User: The target is the bacterial CRISPR-associated endoribonuclease Cas2: MSTRGWYLVAYDVRDDARLRRTAKLLEGYGERVQYSVFRCHLSTREEEKLRWDLTRLLVKEDGWLIVPVCESCIKRLRKRDTRAAWPEDPPGHVII

The starting minibinder is: MSLKEVMVERFFNIFIRGDERNGFSEEEALERGEELIREYFDDEEYRIYLRTLREYIRRRRSQ

Co-folded model of the target and the binder:
């Protein structure tokens, strides 16, 4: 359960202040890959917390989605995109 | 199966509308979305994206 996966987080936020807060929140979880899309490396617990944070921050008129990236896509990206940082999973986030 | 369809269709709509709000034209937004789908989505998800795109364009042309 300490294994982390890669996710895309996309959003359509209708208010400039909420937009800035959403981007700031997501910068704590991952890296921007497009104007309205972040790439995040999350455990299950971290994904649940992010979903909770977005639910609290955003309102009904906003849109957002967290999308898991499949393992075959990740392997393909690591081989082809040497410019983009795709850090390998650390050997768990165990505290030693 | 229907979960993947919902996900891809929602992603398409969120991304297109988000990029337009950030000043990208519809054409730029569609191009950027295709780039993401090619890189981050599997073959089934990509096929769903292409269907969603075709339906989107059809609706625009009927306007």
């Amino acid at each position: 359960m300490s294994t982390r996966g890669w996710y895309l987080v996309a959003y359509d936020v209708r208010d400039d202040a909420r937009l800035r807060r959403t981007a700031k929140l997501l910068e704590g979880y991952g890296e921007r890959v497009q104007y309205s899309v972040f790439r995040c490396h999350l455990s299950t617990r971290e994904e649940e917390k992010l979903r909770w944070d977005l639910t609290r921050l955003l309102v009904k008129e906003d849109g957002w989605l967290i999308v898991p990236v499949c393992e075959s896509c990740i392997k393909r990206l690591r081989k082809r995109d040497t410019r983009a940082a795709w850090p390998e999973d650390p050997p768990g986030h165990v505290i030693i | 199966m229907s979960l993947k369809e919902v996900m891809v269709e929602r992603f398409f709509n969120i991304f297109i509308r988000g990029d337009e709000r950030n000043g990208f034209s519809e054409e730029e937004a569609l191009e950027r979305g295709e780039e993401l789908i090619r890189e981050y989505f599997d073959d089934e998800e990509y096929r769903i994206y292409l269907r969603t795109l075709r339906e989107y364009i059809r609706r625009r042309r009927s306007q």

Model: All structures and outcomes here come from computation, not from experiment.

User: The binder's F41, in a loop, rests against the target's V67. Tell me whether F41V affects binding.

Model: It seems to: predicted binding weakens sharply, so the starting design stays. The variant has no reliable docked position. Valine may be too short to cover this hydrophobic spot.

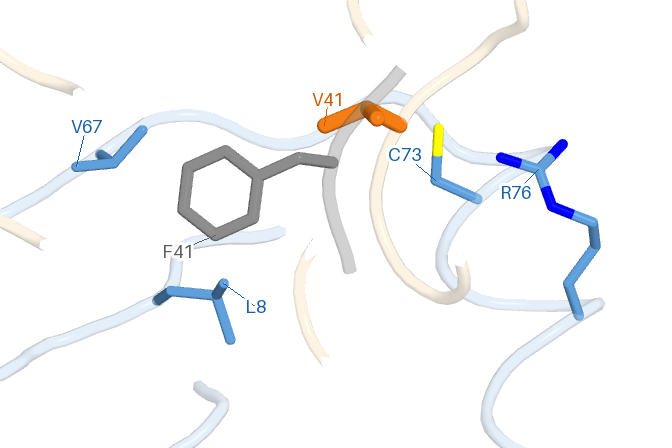
F41V near the target's L8, V67, C73 and R76, with the old side chain gray, the new one orange and target residues blue. Each close-up shows one of several predicted models, with close polar atoms joined by dashes; the discussion ignores those that don't recur across predictions.

User: G18, in the binder's first helix, only grazes the target's Y11, D12 and S36. True or false: G18A changes predicted binding very little.

Model: False; it improves greatly, and this becomes the best design so far. A18 packs against the target's D12. The added methyl group probably fills a small gap, and alanine also favors a helix more than glycine does.

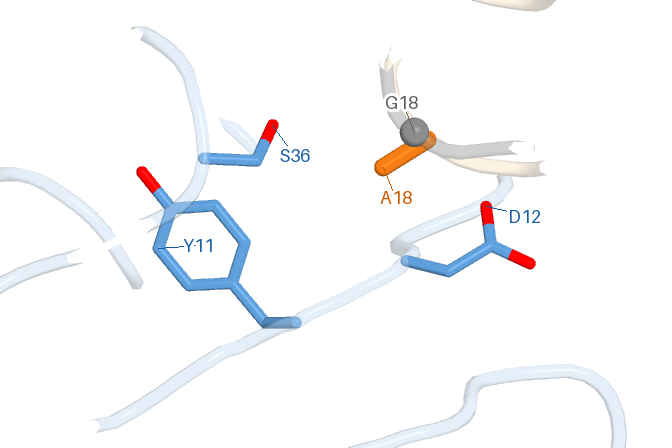
G18A beside the target's Y11, D12 and S36.

User: The binder's F15 packs against the target's Q34 and V37, A18 against its D12, and R32, in the second helix, packs and hydrogen-bonds with its Q34. Is it correct that a variant with F15H, A18G and R32E outperforms the best design so far?

Model: Incorrect; it is predicted to do far worse, with no dependable binding mode. Undoing the helpful alanine probably costs something, and histidine is more polar than phenylalanine, but this trial cannot separate the mutations.

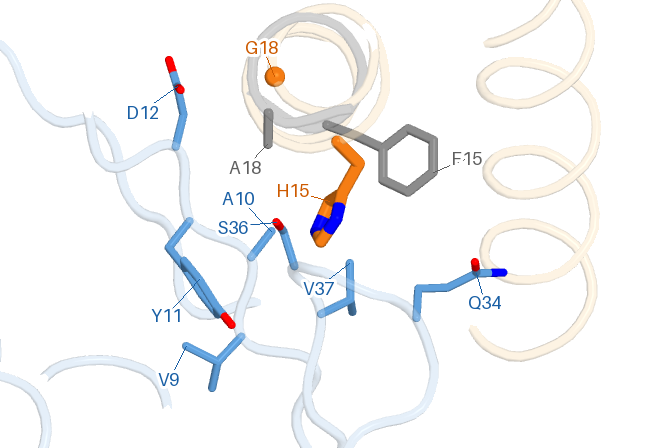
F15H and A18G, overlaid on the earlier pose, near the target's D12, Q34 and V37.

User: N22, in the binder's first helix, touches the target's Y35 and hydrogen-bonds to its S36. Would N22I count as affinity-maturing?

Model: No, predicted affinity stays flat, and the mutation is not kept. I22 still meets the target's Y35 but loses the hydrogen bond, which may be dispensable or offset by nonpolar contact.

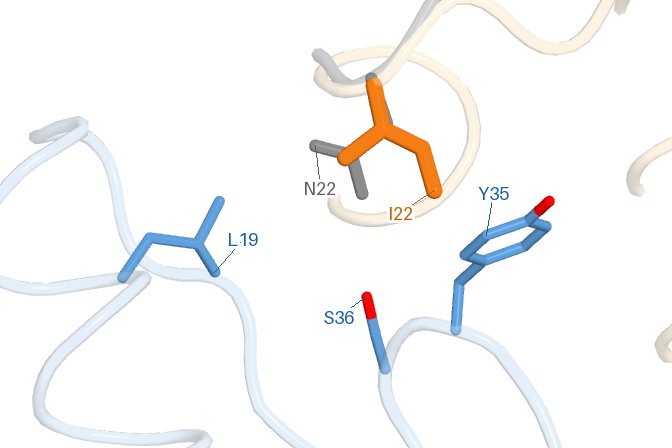
N22I beside the target's Y35 and S36.

User: The binder's R10 hydrogen-bonds to the backbone of the target's W64 and lies against its L65. The binder's R17 only brushes the target's D12 and R14, and the binder's E35 brushes the target's Q34. Do R10L, R17K and E35S together affect binding?

Model: They seem to: predicted binding is much weaker, and no convincing complex emerges. Leucine's side chain cannot make R10's hydrogen bond, a plausible cause, though the other mutations may contribute.

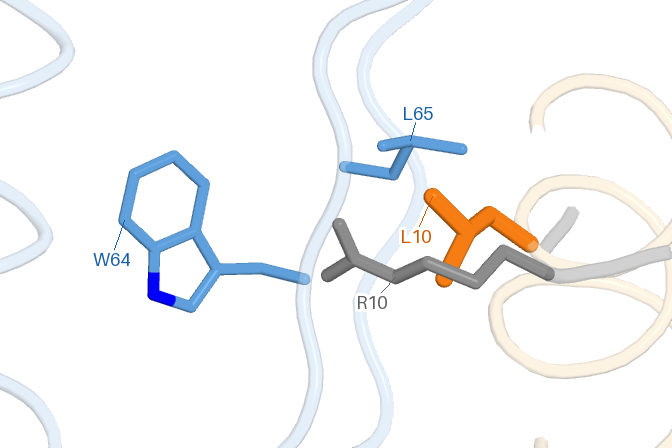
R10L, overlaid on the earlier pose, near the target's W64 and L65.

User: R21, in the binder's first helix, hydrogen-bonds to the backbone of the target's V13 and R14 and forms a salt bridge with its D16. It also packs against that R14, despite their like charges. True or false: R21I makes little difference.

Model: False; predicted binding deteriorates badly, and the binder's placement becomes uncertain. Isoleucine offers neither charge nor side-chain hydrogen bonds, which this polar target loop probably needs.

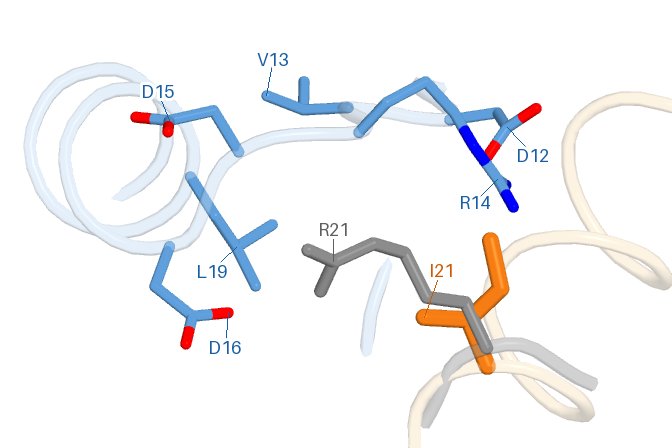
R21I, overlaid on the earlier pose, near the target's V13, R14 and D16.

User: The binder's F11 contacts the target's L8 and A10, the binder's I14 contacts the target's A10, Y11, G63 and W64, and F41 meets its V67. Does combining F11M, I14W and F41E beat the best design so far?

Model: No, it is predicted to fall far short, without a trustworthy pose. Tryptophan may crowd the target's strands, glutamate puts charge on a hydrophobic spot, and methionine removes a ring. Any of these could be responsible.

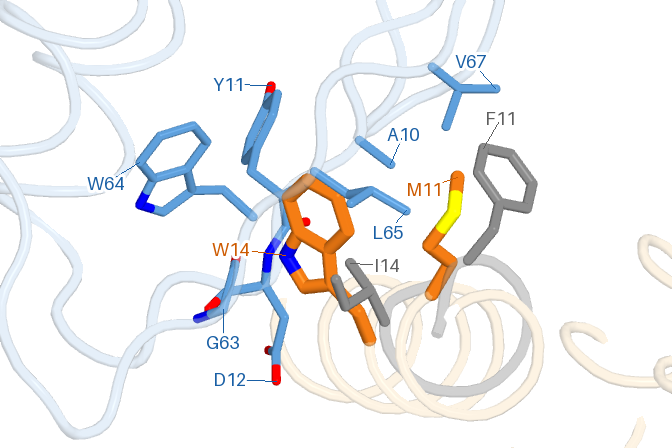
I14W and F11M, overlaid on the earlier pose, near the target's A10, Y11 and W64.

User: Back at the binder's N22, which contacts the target's Y35 and S36, would N22P mature affinity?

Model: No, predicted affinity erodes severely, and the variant fails to dock convincingly. Since isoleucine is tolerated here, the likely problem is proline distorting the helix rather than the lost bond to the target's S36.

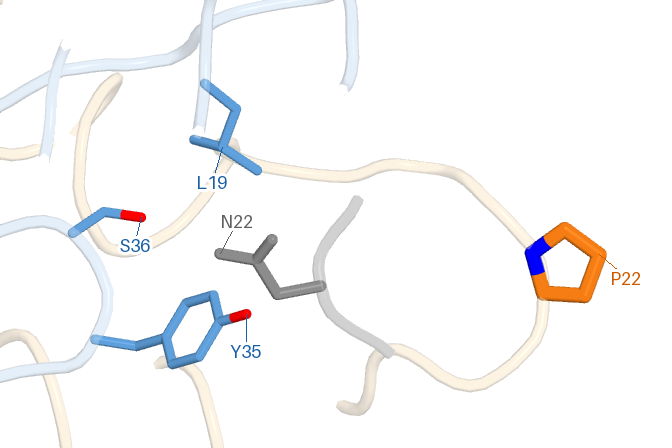
N22P, overlaid on the earlier pose, near the target's Y35 and S36.

User: The binder's R21 engages the target's V13, R14 and D16. Tell me whether R21L affects binding.

Model: It appears to: modelled binding drops steeply, leaving no well-defined complex. Leucine suits helices better than isoleucine yet fares similarly, which points to the loss of arginine's reach and polar contacts.

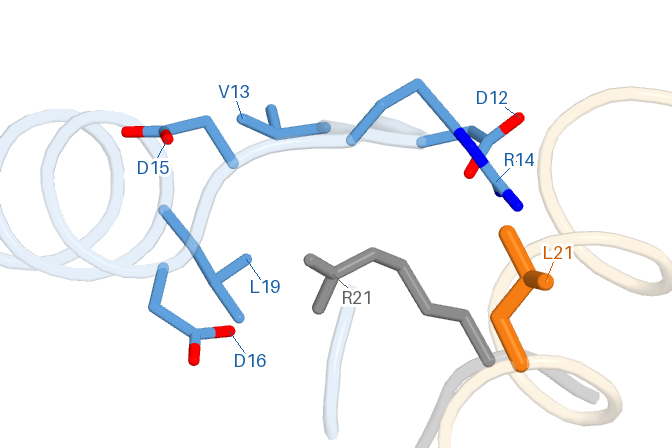
R21L, overlaid on the earlier pose, near the target's V13, R14 and D16.

User: The binder's R32 packs and hydrogen-bonds with the target's Q34. True or false: R32E alone changes binding very little.

Model: True, by prediction, and it is not adopted. E32 hardly reaches the target's Q34, so arginine's contacts seem to add little overall. The earlier loss with F15H, A18G and R32E therefore probably comes from one or both of the first two.

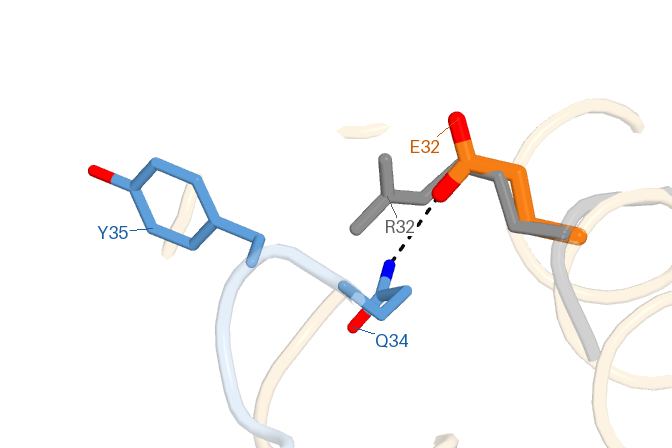
R32E beside the target's Q34 and Y35.

User: The binder's F41 sits against the target's V67. Is it correct that F41W outperforms the best design so far?

Model: Incorrect; predicted binding is far poorer. W41 reaches the target's L8 as well as V67, and other contacts appear, including a salt bridge from the binder's R21 to the target's D12. But the binder's R10, L36 and Y40 lose contacts with the target's W64, V37 and W86, respectively. The larger ring may shift the whole binder, so with valine also unfavorable, fit seems to matter.

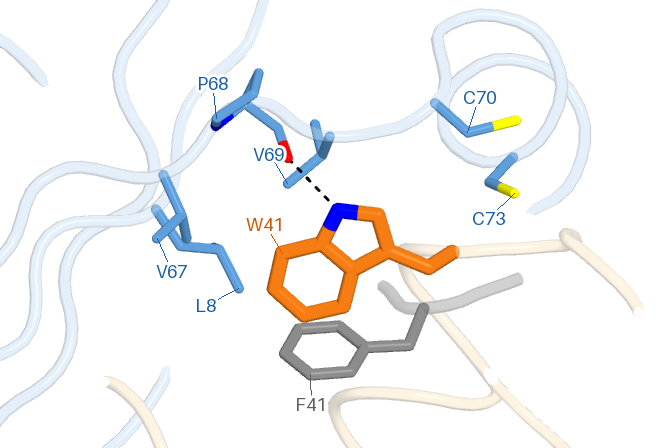
F41W near the target's L8, V67 and C70.

User: Y40, in the binder's second helix, packs among the target's L8, R39, V69, L77 and W86, and hydrogen-bonds to that R39. Would Y40W be affinity-maturing?

Model: No, it lowers predicted affinity. W40 retains most of the packing but loses the target's W86 and the hydrogen bond. Tyrosine's size and hydroxyl group probably suit this pocket better.

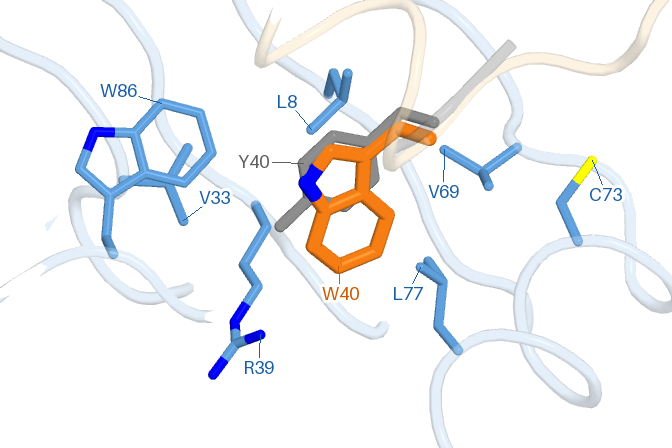
Y40W among the target's L8, R39, V69, L77 and W86.

User: The binder's Y40 fills that pocket, its I14 lies against the target's A10, Y11, G63 and W64, and its R32 bonds to the target's Q34. Do I14L, R32Y and Y40K together affect binding?

Model: They seem to: computed binding weakens drastically, and no credible arrangement is found. Lysine would bring positive charge into a largely hydrophobic pocket beside the target's R39, though its effect is not isolated.

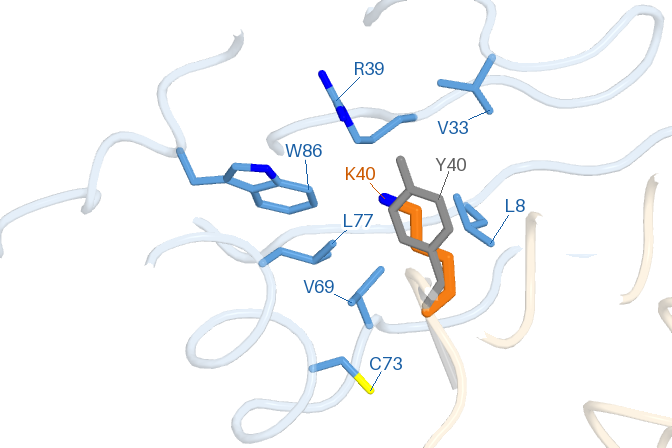
Y40K, overlaid on the earlier pose, near the target's L8, R39 and L77.

User: E39, in the binder's second helix, touches the target's L77 and forms a salt bridge with its R80. True or false: E39N changes little.

Model: True; predicted binding is about level, so glutamate stays. N39 keeps the contact with the target's L77, hydrogen-bonds to its R80 and makes a backbone hydrogen bond with its R76. Neutral contacts can apparently replace the salt bridge.

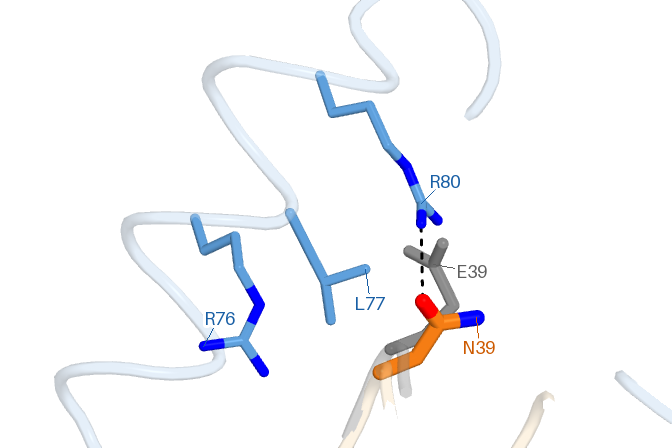
E39N beside the target's R76, L77 and R80.

User: The binder's R32 has packing and hydrogen bonds with the target's Q34, including a backbone bond. Does R32N outperform the best design so far?

Model: Yes, by a wide predicted margin, and it is carried forward along with G18A. N32 keeps only the backbone hydrogen bond, so the contacts do not explain the gain. A compact, neutral side chain may sit more comfortably here than arginine or glutamate.

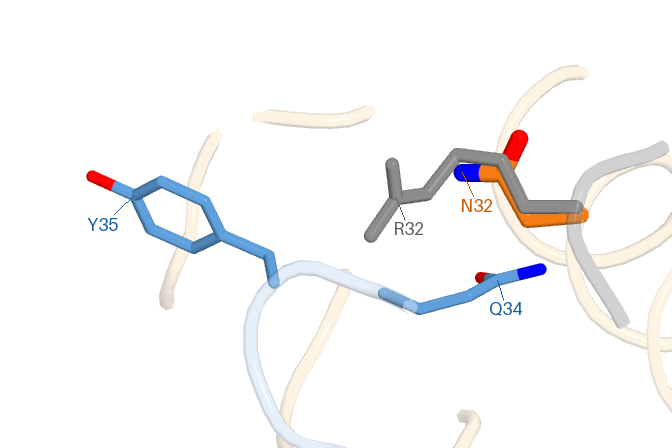
R32N beside the target's Q34 and Y35.

User: The binder's I14 still contacts the target's A10, Y11, G63 and W64. The binder's E39 engages the target's R76, L77 and R80, while F41 now just skims its L8, C73 and R76. Would I14V, E39D and F41M together mature affinity?

Model: No, predicted affinity declines. The binder's V14 no longer reaches the target's W64. D39 keeps the packing and salt bridge but loses a backbone hydrogen bond with the target's R76, while M41 gains one. Reduced packing at binder position 14 could explain the decline, but no mutation can be singled out.

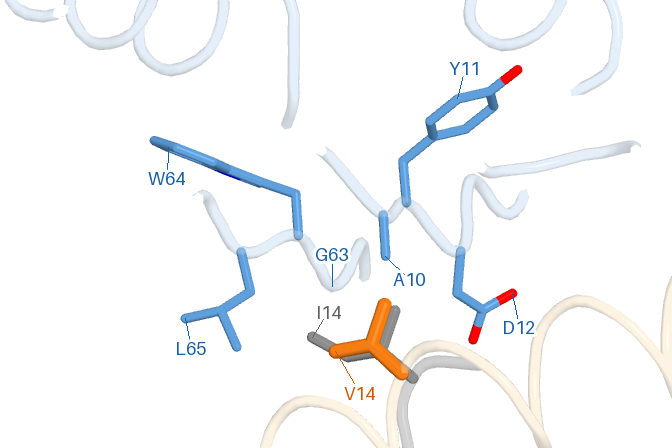
I14V near the target's A10, Y11, G63 and W64.

User: The binder's R17 now packs and forms a salt bridge with the target's D12, close to the like-charged R14. The binder's N22 contacts the target's Y35 and S36, and its L30, in the second helix, makes no lasting target contact. Tell me whether R17G, N22A and L30V together affect binding.

Model: They seem to: predicted binding improves, and all three join the best design so far. G17 scarcely touches the target's D12, A22 retains contact with its Y35, and V30 stays off the interface. The binder's R21 trades its bonds to the target's V13, R14 and D16 for a salt bridge with D12. Removing R17 may ease crowding of positive charges, but the credit belongs to the set.

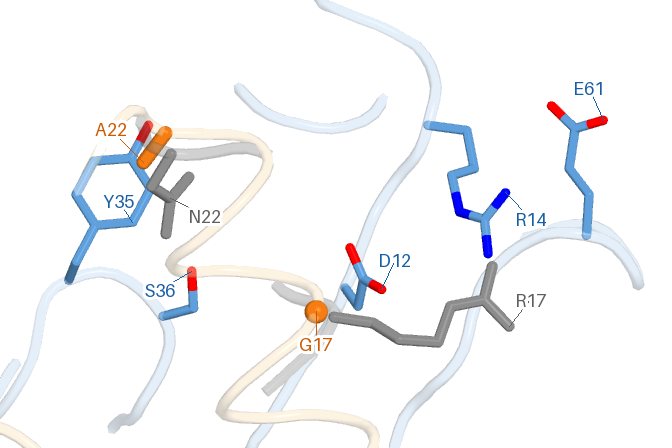
N22A and R17G near the target's D12, R14, Y35 and S36.

User: The binder's E39 forms a salt bridge with the target's R80. True or false: E39I changes binding very little.

Model: True in the prediction, and it is not kept. I39 packs against the target's L77 instead, while the binder's F11 loses contact with the target's V67. As with asparagine, the salt bridge looks replaceable.

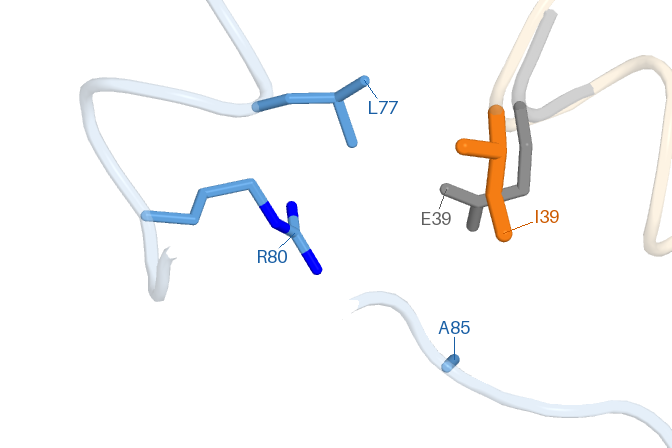
E39I beside the target's L77 and R80.

User: The binder's R21 now pairs with the target's D12 and lies against its positively charged R14. Is it correct that R21L outperforms the best design so far in this setting?

Model: Incorrect; it is predicted to do much worse, again with no reliable pose. Arginine's pairing with an aspartate seems to outweigh any repulsion from the target's R14.

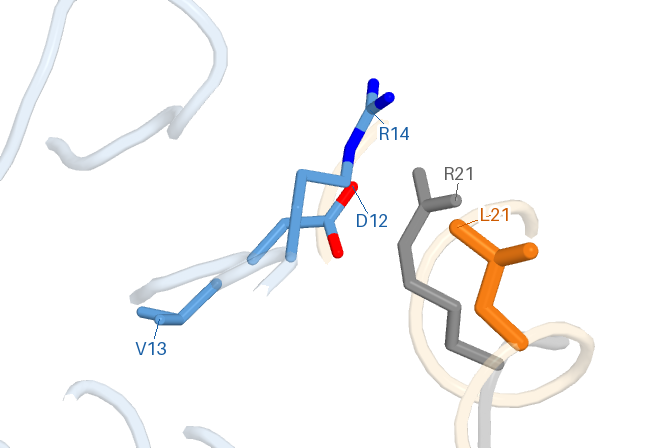
R21L, overlaid on the earlier pose, near the target's D12, V13 and R14.

User: Which design is best overall?

Model: The one carrying R17G, G18A, N22A, L30V and R32N, which has a confidently modelled interface and is predicted to bind far better than the start: MSLKEVMVERFFNIFIGADERAGFSEEEAVENGEELIREYFDDEEYRIYLRTLREYIRRRRSQ

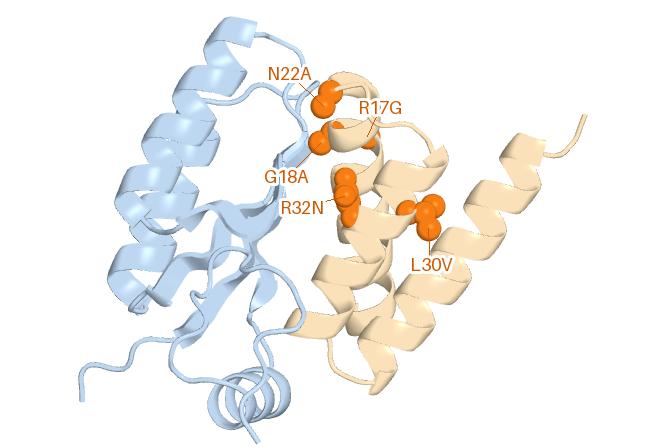
The final complex, with the target pale blue, the binder pale orange and side chains that differ from the start as orange spheres.

User: What does this target want from a binder?

Model: The predictions favor a close-fitting hydrophobic face with polar contacts around it. The binder's M7, F11, I14, F15 and L36 cover the target's strands around L8, A10, V37, L65 and V67, and the binder's R10 bonds to the backbone of the target's W64, though none of these is tested alone.

The firmer preferences in the binder are alanine at 18 against the target's D12, arginine at 21 by its aspartate-bearing loop, asparagine at 32 by its Q34, tyrosine at 40 in the pocket around its L8, V69 and L77, and phenylalanine at 41. Binder positions 22 and 39 accept both polar and nonpolar side chains.

The predictions argue against glycine at binder position 18, isoleucine or leucine at 21, proline at 22, tryptophan at 40, and valine or tryptophan at 41.